# Mutating an antibody Fv against an organic solvent tolerance-like domain

The starting design was an antibody Fv whose heavy-chain (HC) and light-chain (LC) variable domains sat mainly against loops of the target, an organic solvent tolerance-like N-terminal domain-containing protein from a marine sediment metagenome. All structures and binding effects described here were computed, and none were measured.

Target sequence: MSDLLPVTILDTNASEEGTYAIDDIQFLDSQDPPVAVTPEVGSVTWCLTDKNGTIINSREDVPITSASSMTIVLSGDDLAISGNADKYVTRNGVIIEQYQRHVLVQGLVDTVIGTETLDNTPVTKEFIFYIENIVCL

Starting design: VH: EVQLVESGGGLVKPGGSLKLSCTASGFTFSKYSMSWVRQTPEKRLEWVAFILRDGNLKYYPDTVKGRFTISRDNAENTLYLQMSSLKSEDTAIYYCARLKESPFDYWGLGTTLTVSS VL: DIQMTQSPSSLSASLGGRVTITCKASQDIKDAVAWYQHKPGKGPRLLIHYASTLQPGIPSRFSGSGSGRDYSFSISNLEPEDVATYYCLQYDNLFSFGAGTKLELK

Predicted structure:
């Protein structure tokens, strides 16, 4: 299930530096209630795309080898914008461009059903956020 | 009993190539990710390659990236390390090691590579 | 890259004593640290992973602790078979070993 993350605002006319952190990344199984699962060492990767699935800043198959507490930090060209905005919103009389971004995190686990272990079960978590650009009027 | 047996080490001149093998037994090889780790003459341990259990992900440190290639044959229970453009700094004992939830929980006895003029 | 600074590089201790080895990571590694024992002519032996979890079959006189960037490994009731070189490993982002600690008995 995709989580909507807080919006990161980039003011292209003011700040030259910024970071965006995705914290508390957890994979959950399908139980009720869901239980956290820990992926195998070295099996976790992430990528960064636009809404069409195009890779941003060469962020494809970026490794995370520990899965017990995961954080992804985006900075620099990870947060760059180009082309047409995906969406325009108006906030307090100001027009804001929004550029949609996706972070997909994948790993592998063995799934346990009762006393049996099912091999090579992929787990994924997707985060969707927007980079905002304030249009000067 | 878990066994990992490395082979293929030897003496190679700088710029040369060599392929190492590691044969696994005593466990289901295809359920474990694998790595090569080397011990330098200075007794430092250095990780040199990782391959996911299904072969779909491979990782290398910058010191060997582009020169070393890890691969596996799950039908033959064998791990490989193809090394090219060898340097004197690559002289080491090379171990294969497995991982799953624990990093490098079993290692072989190693095979020695010497890169010398 | 995450660097692991291991101390001391060597130490000498008496039978039945206790030693402590430390590793400091260049960044938070979220307890993703393992400790290995290495004797000549053999492959390294995993003792502890995830900072403090003992591997099956490892005596309880081996222990690990720490958090964040600072991790410790201890051996109590030292025995002759504990003469070895010990290494820490971070596995939070790829893999990096500490430089090793050679343990000798007086």
């Amino acid at each position: 299930m995709s989580d909507l993350l807080p919006v990161t605002i980039l003011d292209t006319n003011a700040s030259e530096e910024g970071t965006y952190a995705i914290d508390d990344i957890q994979f959950l199984d399908s139980q009720d209630p869901p239980v956290a699962v820990t992926p195998e060492v070295g099996s976790v990767t992430w990528c960064l795309t636009d809404k069409n699935g195009t890779i941003i800043n060469s962020r494809e198959d970026v490794p995370i080898t520990s899965a017990s507490s995961m954080t992804i930090v985006l900075s620099g060209d990870d947060l760059a914008i180009s082309g047409n905005a995906d969406k325009y919103v108006t906030r307090n009389g100001v027009i804001i461009e929004q550029y949609q971004r996706h972070v997909l995190v994948q790993g592998l686990v063995d799934t346990v059903i009762g006393t049996e272990t099912l091999d090579n079960t992929p787990v994924t978590k997707e985060f969707i956020f927007y980079i905002e650009n304030i249009v000067c009027l | 009993e878990v066994q990992l047996v490395e082979s293929g080490g030897g003496l190679v001149k700088p710029g040369g190539s060599l392929k190492l093998s590691c044969t696994a037994s005593g466990f289901t090889f295809s359920k474990y990710s694998m790595s090569w780790v080397r011990q330098t003459p200075e007794k430092r341990l250095e990780w040199v390659a990782f391959i996911l259990r299904d072969g779909n992900l491979k990782y290398y440190p910058d010191t060997v990236k582009g020169r070393f290639t890890i691969s596996r044959d799950n039908a033959e229970n064998t791990l490989y390390l193809q090394m090219s453009s060898l340097k004197s700094e690559d002289t080491a004992i090379y171990y294969c090691a497995r991982l799953k939830e624990s990093p490098f929980d079993y290692w072989g006895l190693g095979t020695t590579l010497t890169v010398s003029s | 890259d995450i660097q692991m600074t291991q101390s001391p590089s060597s130490l000498s201790a008496s039978l039945g004593g206790r030693v402590t080895i430390t590793c400091k990571a260049s960044q938070d590694i979220k307890d993703a640290v393992a400790w290995y024992q290495h004797k000549p002519g053999k492959g390294p032996r995993l003792l502890i992973h995830y900072a403090s979890t003992l591997q099956p079959g490892i005596p309880s006189r081996f222990s690990g602790s720490g958090s964040g960037r600072d991790y410790s490994f201890s051996i109590s009731n030292l025995e002759p078979e504990d003469v070895a070189t010990y290494y820490c490993l971070q596995y939070d982002n790829l893999f990096s070993f500490g430089a090793g600690t050679k343990l000798e008995l007086k």

Numbering runs sequentially along each chain, and residues without an HC or LC prefix belong to the target. HC R53 and HC K100 faced an acidic patch formed by E40, D110 and D119. CDR-H2 also lay across G42, S43 and L108, while CDR-L3 touched V41 and ran alongside P63 to S66. Each trial mutated the best design so far, called the reference, and was compared with it.

## Trial 1: HC K100L

HC K100, in CDR-H3, formed salt bridges with E40 and D110 and a main-chain hydrogen bond with V41. The leucine variant's predicted binding fell far below that of the reference. No reliable pose emerged, probably because a hydrocarbon side chain cannot compensate the neighboring carboxylates.

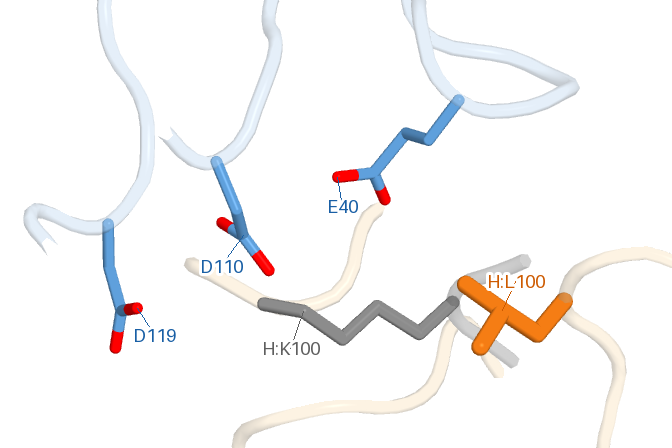
HC K100L near target E40, D110 and D119, with the old side chain gray, the new one orange and target residues blue. Throughout, dashed lines are the polar contacts of just the one model drawn; some don't hold up in repeat predictions, and the text doesn't count them.

## Trial 2: HC K100N

Asparagine next replaced the lysine that bridged E40 and D110. This yielded a much looser predicted binder, with an uncertain placement. Polarity alone apparently could not substitute for lysine's charge and reach.

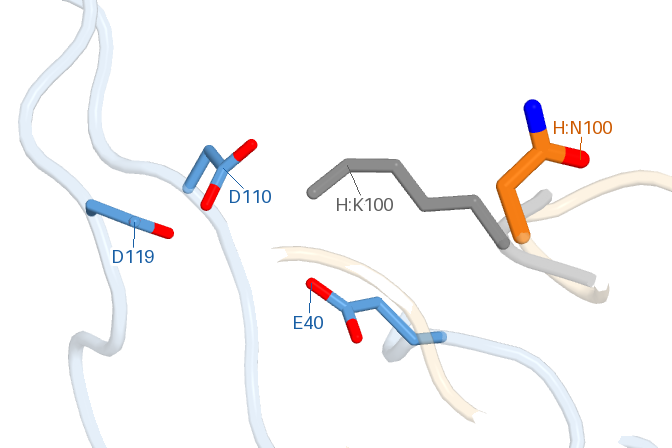
HC K100N, laid onto the earlier pose, near target E40, D110 and D119.

## Trial 3: LC D92E

LC D92, in CDR-L3, hydrogen-bonded through its backbone to T65 and S66. With glutamate, predicted binding was flat, and the reference was kept. The longer residue bonded to S66, S68 and the A67 backbone, while HC K100 lost its bonds to E40 and V41. The gains and losses may have canceled.

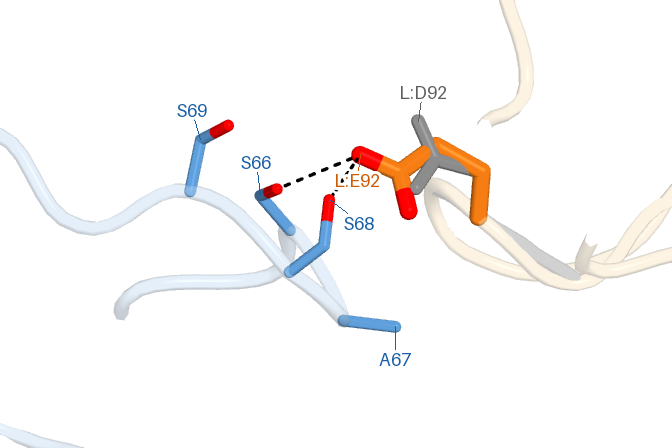
LC D92E beside target S66 to S69, with the old binder laid onto the new pose.

## Trial 4: HC Y59V

HC Y59, in CDR-H2, rested against P63. Valine had essentially no predicted effect and was not adopted. It still reached P63, suggesting that this contact did not require an aromatic ring.

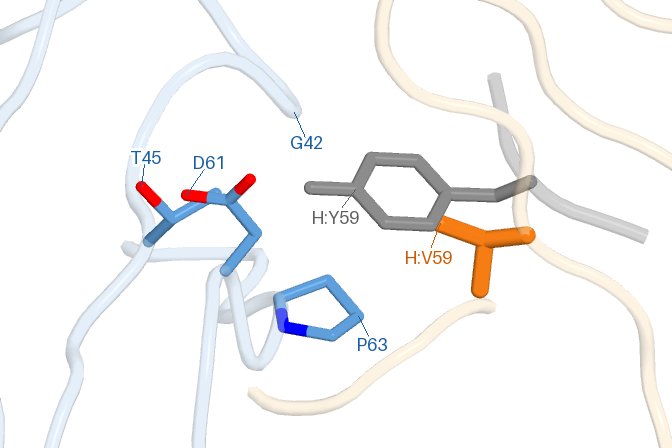
HC Y59V with target G42, T45, D61 and P63.

## Trial 5: HC F50D

HC F50 lay against G42, where the absence of a side chain lets a ring approach the backbone closely. Aspartate seemed to hurt predicted binding severely, and the complex could not be modelled with confidence. The likely costs were lost ring packing and a partly buried charge.

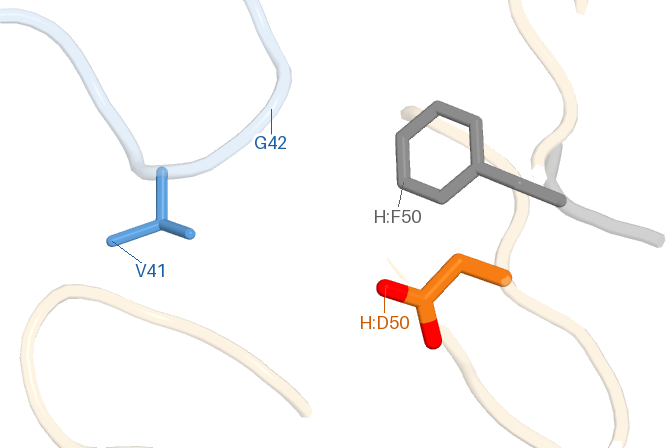
HC F50D beside target V41 and G42.

## Trial 6: LC N93D and LC F95Y

LC N93 made a backbone hydrogen bond to T65, and LC F95 touched V41. The double variant was predicted to underperform the reference and had no dependable pose. Either the added charge or a hydroxyl beside the nonpolar V41 could have been responsible.

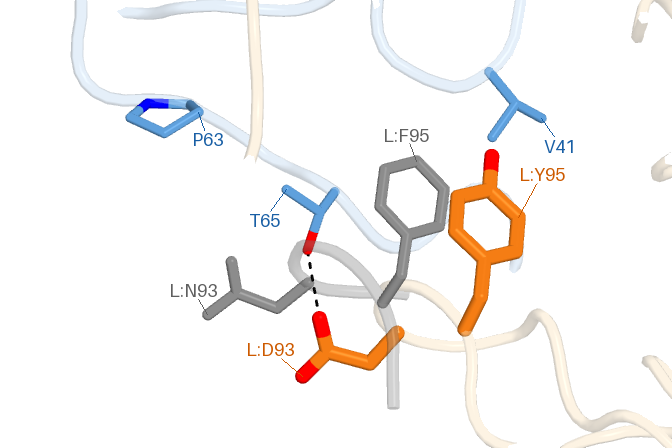
LC N93D and LC F95Y with target V41, P63 and T65.

## Trial 7: HC K100P

Proline replaced the lysine that engaged E40, D110 and the V41 backbone. The result was a far looser predicted binder whose position was unresolved. Proline constrains a loop and lacks a backbone NH, but the simplest explanation, shared with leucine and asparagine, was the missing positive charge.

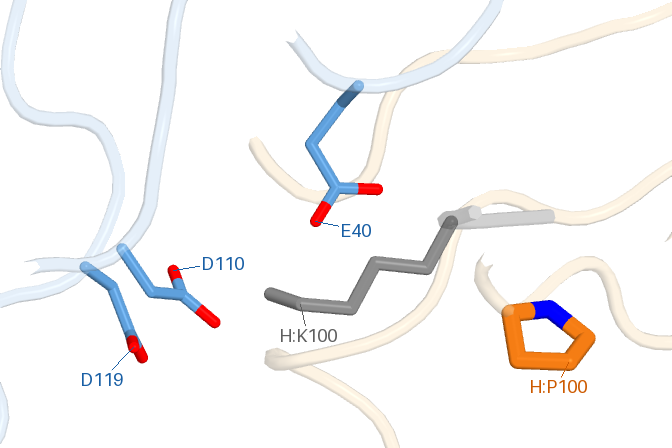
HC K100P near target E40, D110 and D119.

## Trial 8: HC F50Y and LC A32T

HC F50 covered G42, whereas LC A32 only grazed S66. With both mutated, predicted binding was sharply down, and no convincing pose remained. Each mutation added bulk and a hydroxyl, so crowding was plausible at either site.

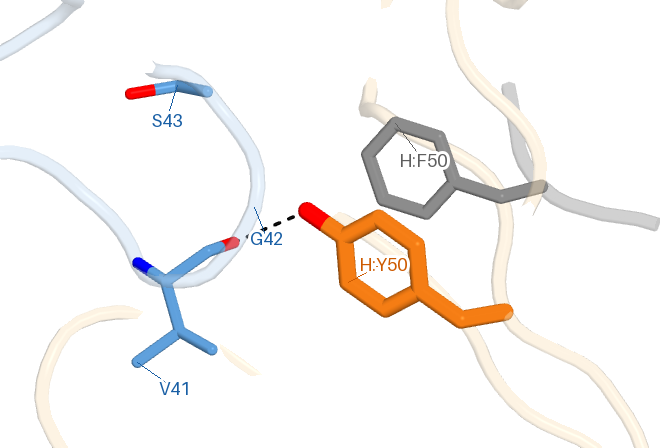
HC F50Y beside target V41, G42 and S43.

## Trial 9: HC L52F

HC L52 fitted against S43 and L108. Phenylalanine was predicted to be unfavorable and left the binding mode uncertain. Its rigid ring may have been too large for the space leucine occupied.

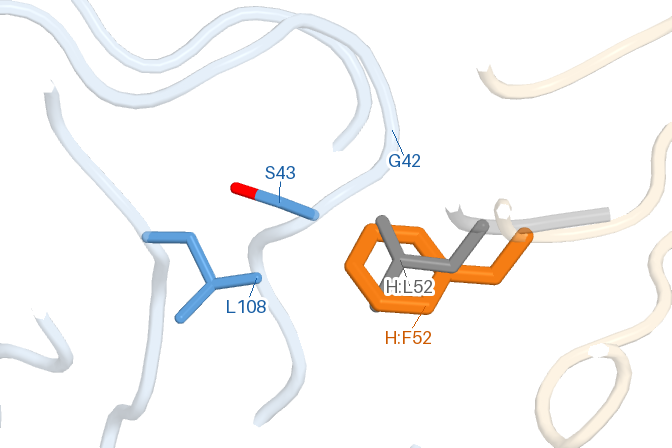
HC L52F with target G42, S43 and L108.

## Trial 10: HC S102E

HC S102, in CDR-H3, made only glancing contact with V41. Glutamate seemed neutral for predicted binding and was not retained. It found no persistent partner, consistent with a position at the margin of the interface.

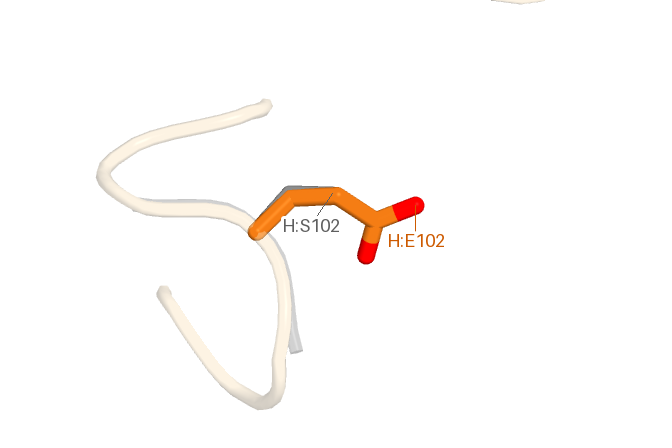
HC S102E, with the old binder laid onto the new pose and no target residue close enough to draw.

## Trial 11: HC R53V

HC R53 formed salt bridges with E40, D110 and D119 and a hydrogen bond with N120. The valine variant's predicted binding outperformed the reference, and it became the new reference.

Valine merely touched N120, while HC Y59 gained contacts with G42 and T65. These changes do not readily explain an improvement after the loss of salt bridges. Possibly the ion pairs had not repaid the cost of desolvating and immobilizing arginine, with HC K100 already serving E40 and D110.

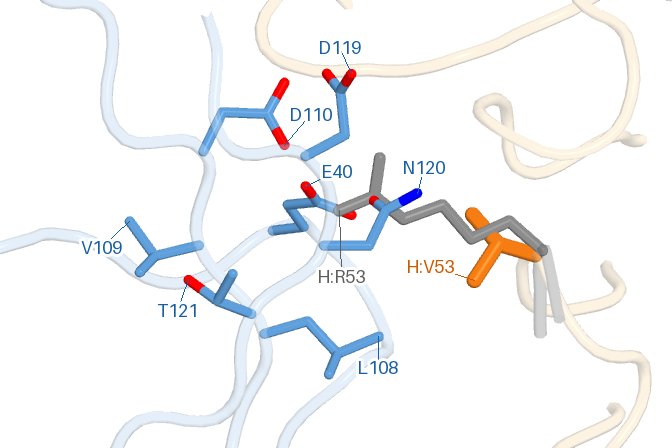
HC R53V among target E40, L108, D110, D119 and N120.

## Trial 12: HC K31R and LC N93P

In the new reference, HC K31 of CDR-H1 formed a salt bridge with D119, and LC N93 hydrogen-bonded to T65. Together the mutations yielded a tighter predicted binder, and both were carried forward.

Arginine preserved the salt bridge, while proline exchanged the hydrogen bond for packing along P63, I64 and T65. Proline may also have stiffened CDR-L3 in a suitable shape, although this trial could not credit either mutation alone.

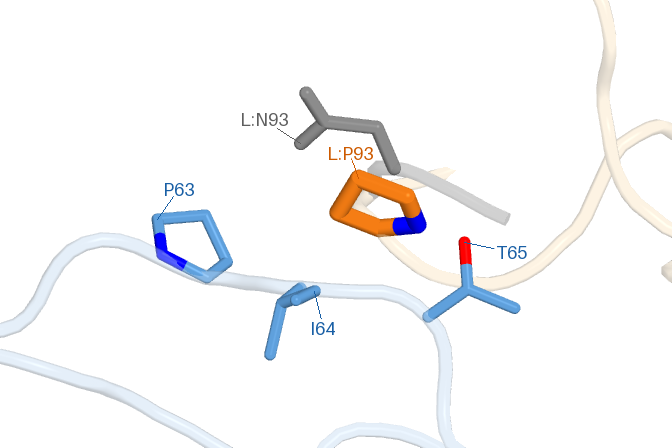
LC N93P against target P63, I64 and T65, with the old binder laid onto the new pose.

## Trial 13: HC F50L

Leucine replaced the phenylalanine lying over G42. Predicted binding was steeply down, with no trustworthy pose. Since a nonpolar replacement fared poorly, as aspartate had, the site probably depended on the ring's flat shape.

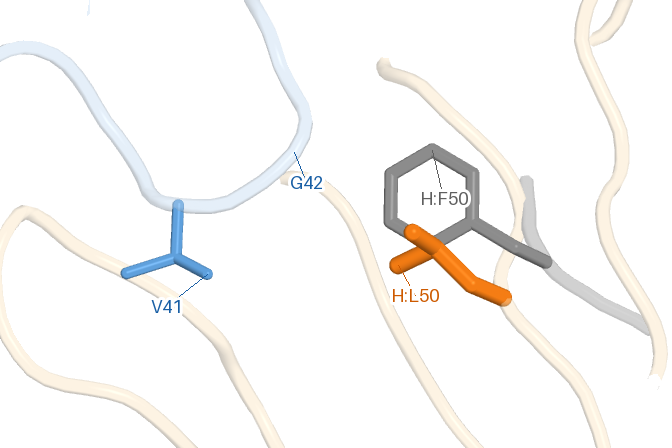
HC F50L beside target V41 and G42.

## Trial 14: HC R31K and HC L57I

HC R31 paired with D119, and HC L57 touched T45 and D61. Restoring lysine while introducing isoleucine was predicted to be unfavorable, so the reference stood.

Lysine kept the salt bridge and added a backbone hydrogen bond to N120. Isoleucine retained D61 but lost T45, and LC P93 slipped off P63. Poorer packing may explain the decline, but the mutations' effects could not be separated.

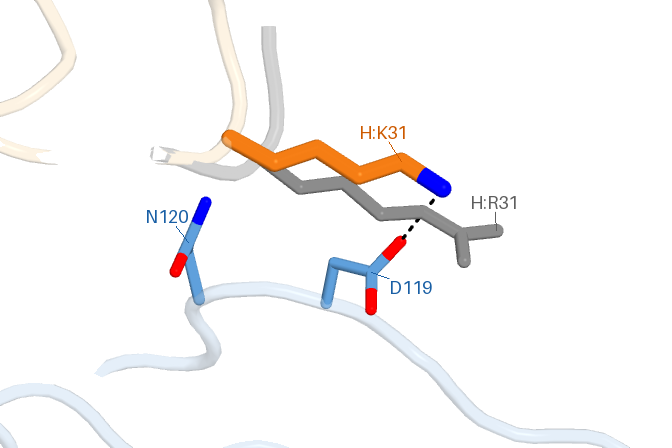
HC R31K near target D119 and N120.

## Trial 15: HC L57N and LC Y91W

HC L57 lay against T45 and D61, and LC Y91 against V41. The paired mutations seemed to hurt predicted binding badly, leaving no credible model of the complex. Asparagine may have given up nonpolar packing, or tryptophan may have crowded V41.

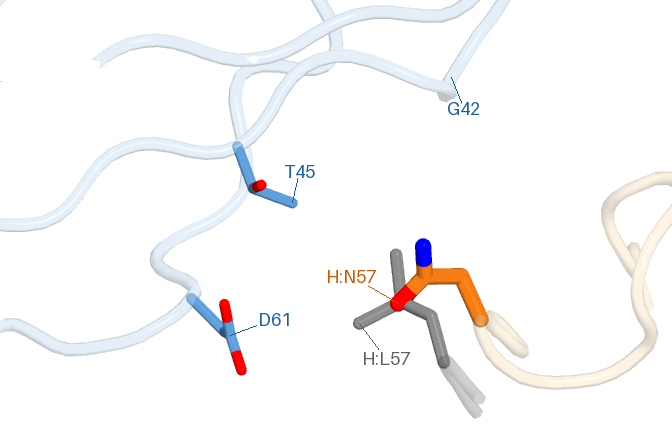
HC L57N with target G42, T45 and D61.

## Trial 16: HC L52I and LC F95K

HC L52 contacted S43 and L108, while LC F95 helped enclose V41. This variant was predicted to underperform the reference by a wide margin and could not be placed reliably. A charge beside V41 was a plausible cause, although isoleucine's different branching could also have mattered.

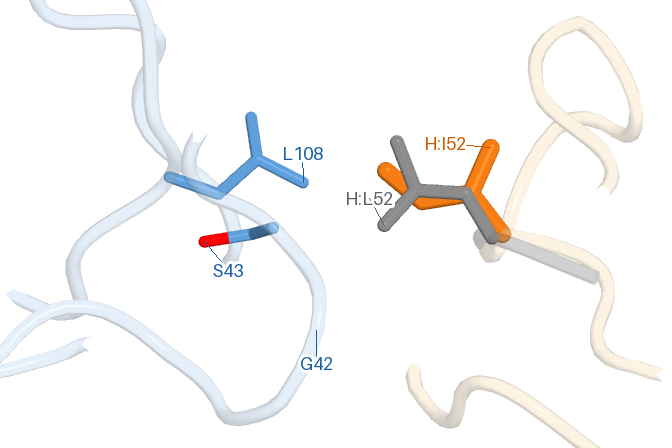
HC L52I, laid onto the earlier pose, with target G42, S43 and L108.

## Trial 17: LC D92S

LC D92 now touched T65 and S66 and hydrogen-bonded to both, as well as to the G42 backbone. Serine yielded a tighter predicted binder and was adopted.

It packed against and hydrogen-bonded to T65, and HC P103 gained contact with V41. A small neutral hydroxyl was probably cheaper to desolvate than a carboxylate, which would also fit the earlier lack of benefit from glutamate.

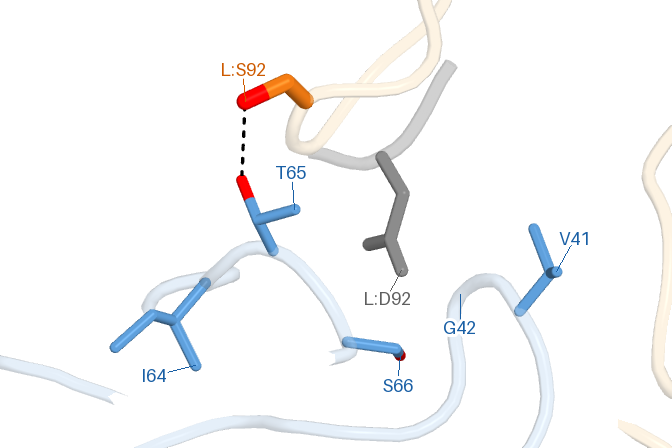
LC D92S among target V41, G42, I64, T65 and S66.

## The final design

The best design combined HC K31R, HC R53V, LC D92S and LC N93P. Its predicted binding was far better than that of the starting design, although the modelled interface was only moderately confident.

Final design: VH: EVQLVESGGGLVKPGGSLKLSCTASGFTFSRYSMSWVRQTPEKRLEWVAFILVDGNLKYYPDTVKGRFTISRDNAENTLYLQMSSLKSEDTAIYYCARLKESPFDYWGLGTTLTVSS VL: DIQMTQSPSSLSASLGGRVTITCKASQDIKDAVAWYQHKPGKGPRLLIHYASTLQPGIPSRFSGSGSGRDYSFSISNLEPEDVATYYCLQYSPLFSFGAGTKLELK

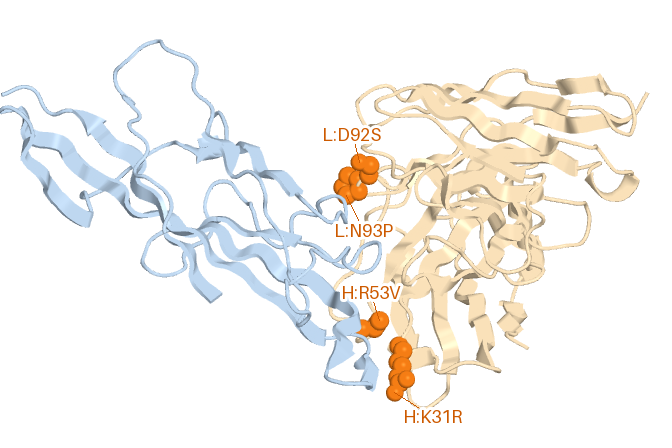
The final complex, with the target pale blue, the binder pale orange and side chains that differ from the start as orange spheres.

## What this target wants from a binder

The predictions favored lysine at HC position 100, facing E40 and D110, phenylalanine at HC position 50 over G42, and leucine at HC position 52 against S43 and L108. Every variant that altered one of these scored as a weaker predicted binder. The best model also enclosed V41 with LC Y91, LC F95, HC L99 and HC P103, and kept HC L57 against T45 and D61.

Along P63 to T65, the predictions favored compact, uncharged residues: serine at LC position 92 and proline at LC position 93. The proline's support came only in combination with HC R31, which paired with D119. HC positions 59 and 102 tolerated the substitutions tried.

The predictions argued against removing the charge of HC K100, replacing the ring of HC F50 or enlarging HC L52. Paired mutations gave more tentative warnings against bulkier or charged residues around V41. They also cautioned against adding positive charge simply because the surface is acidic, since valine was preferred at HC position 53 despite arginine's salt bridges.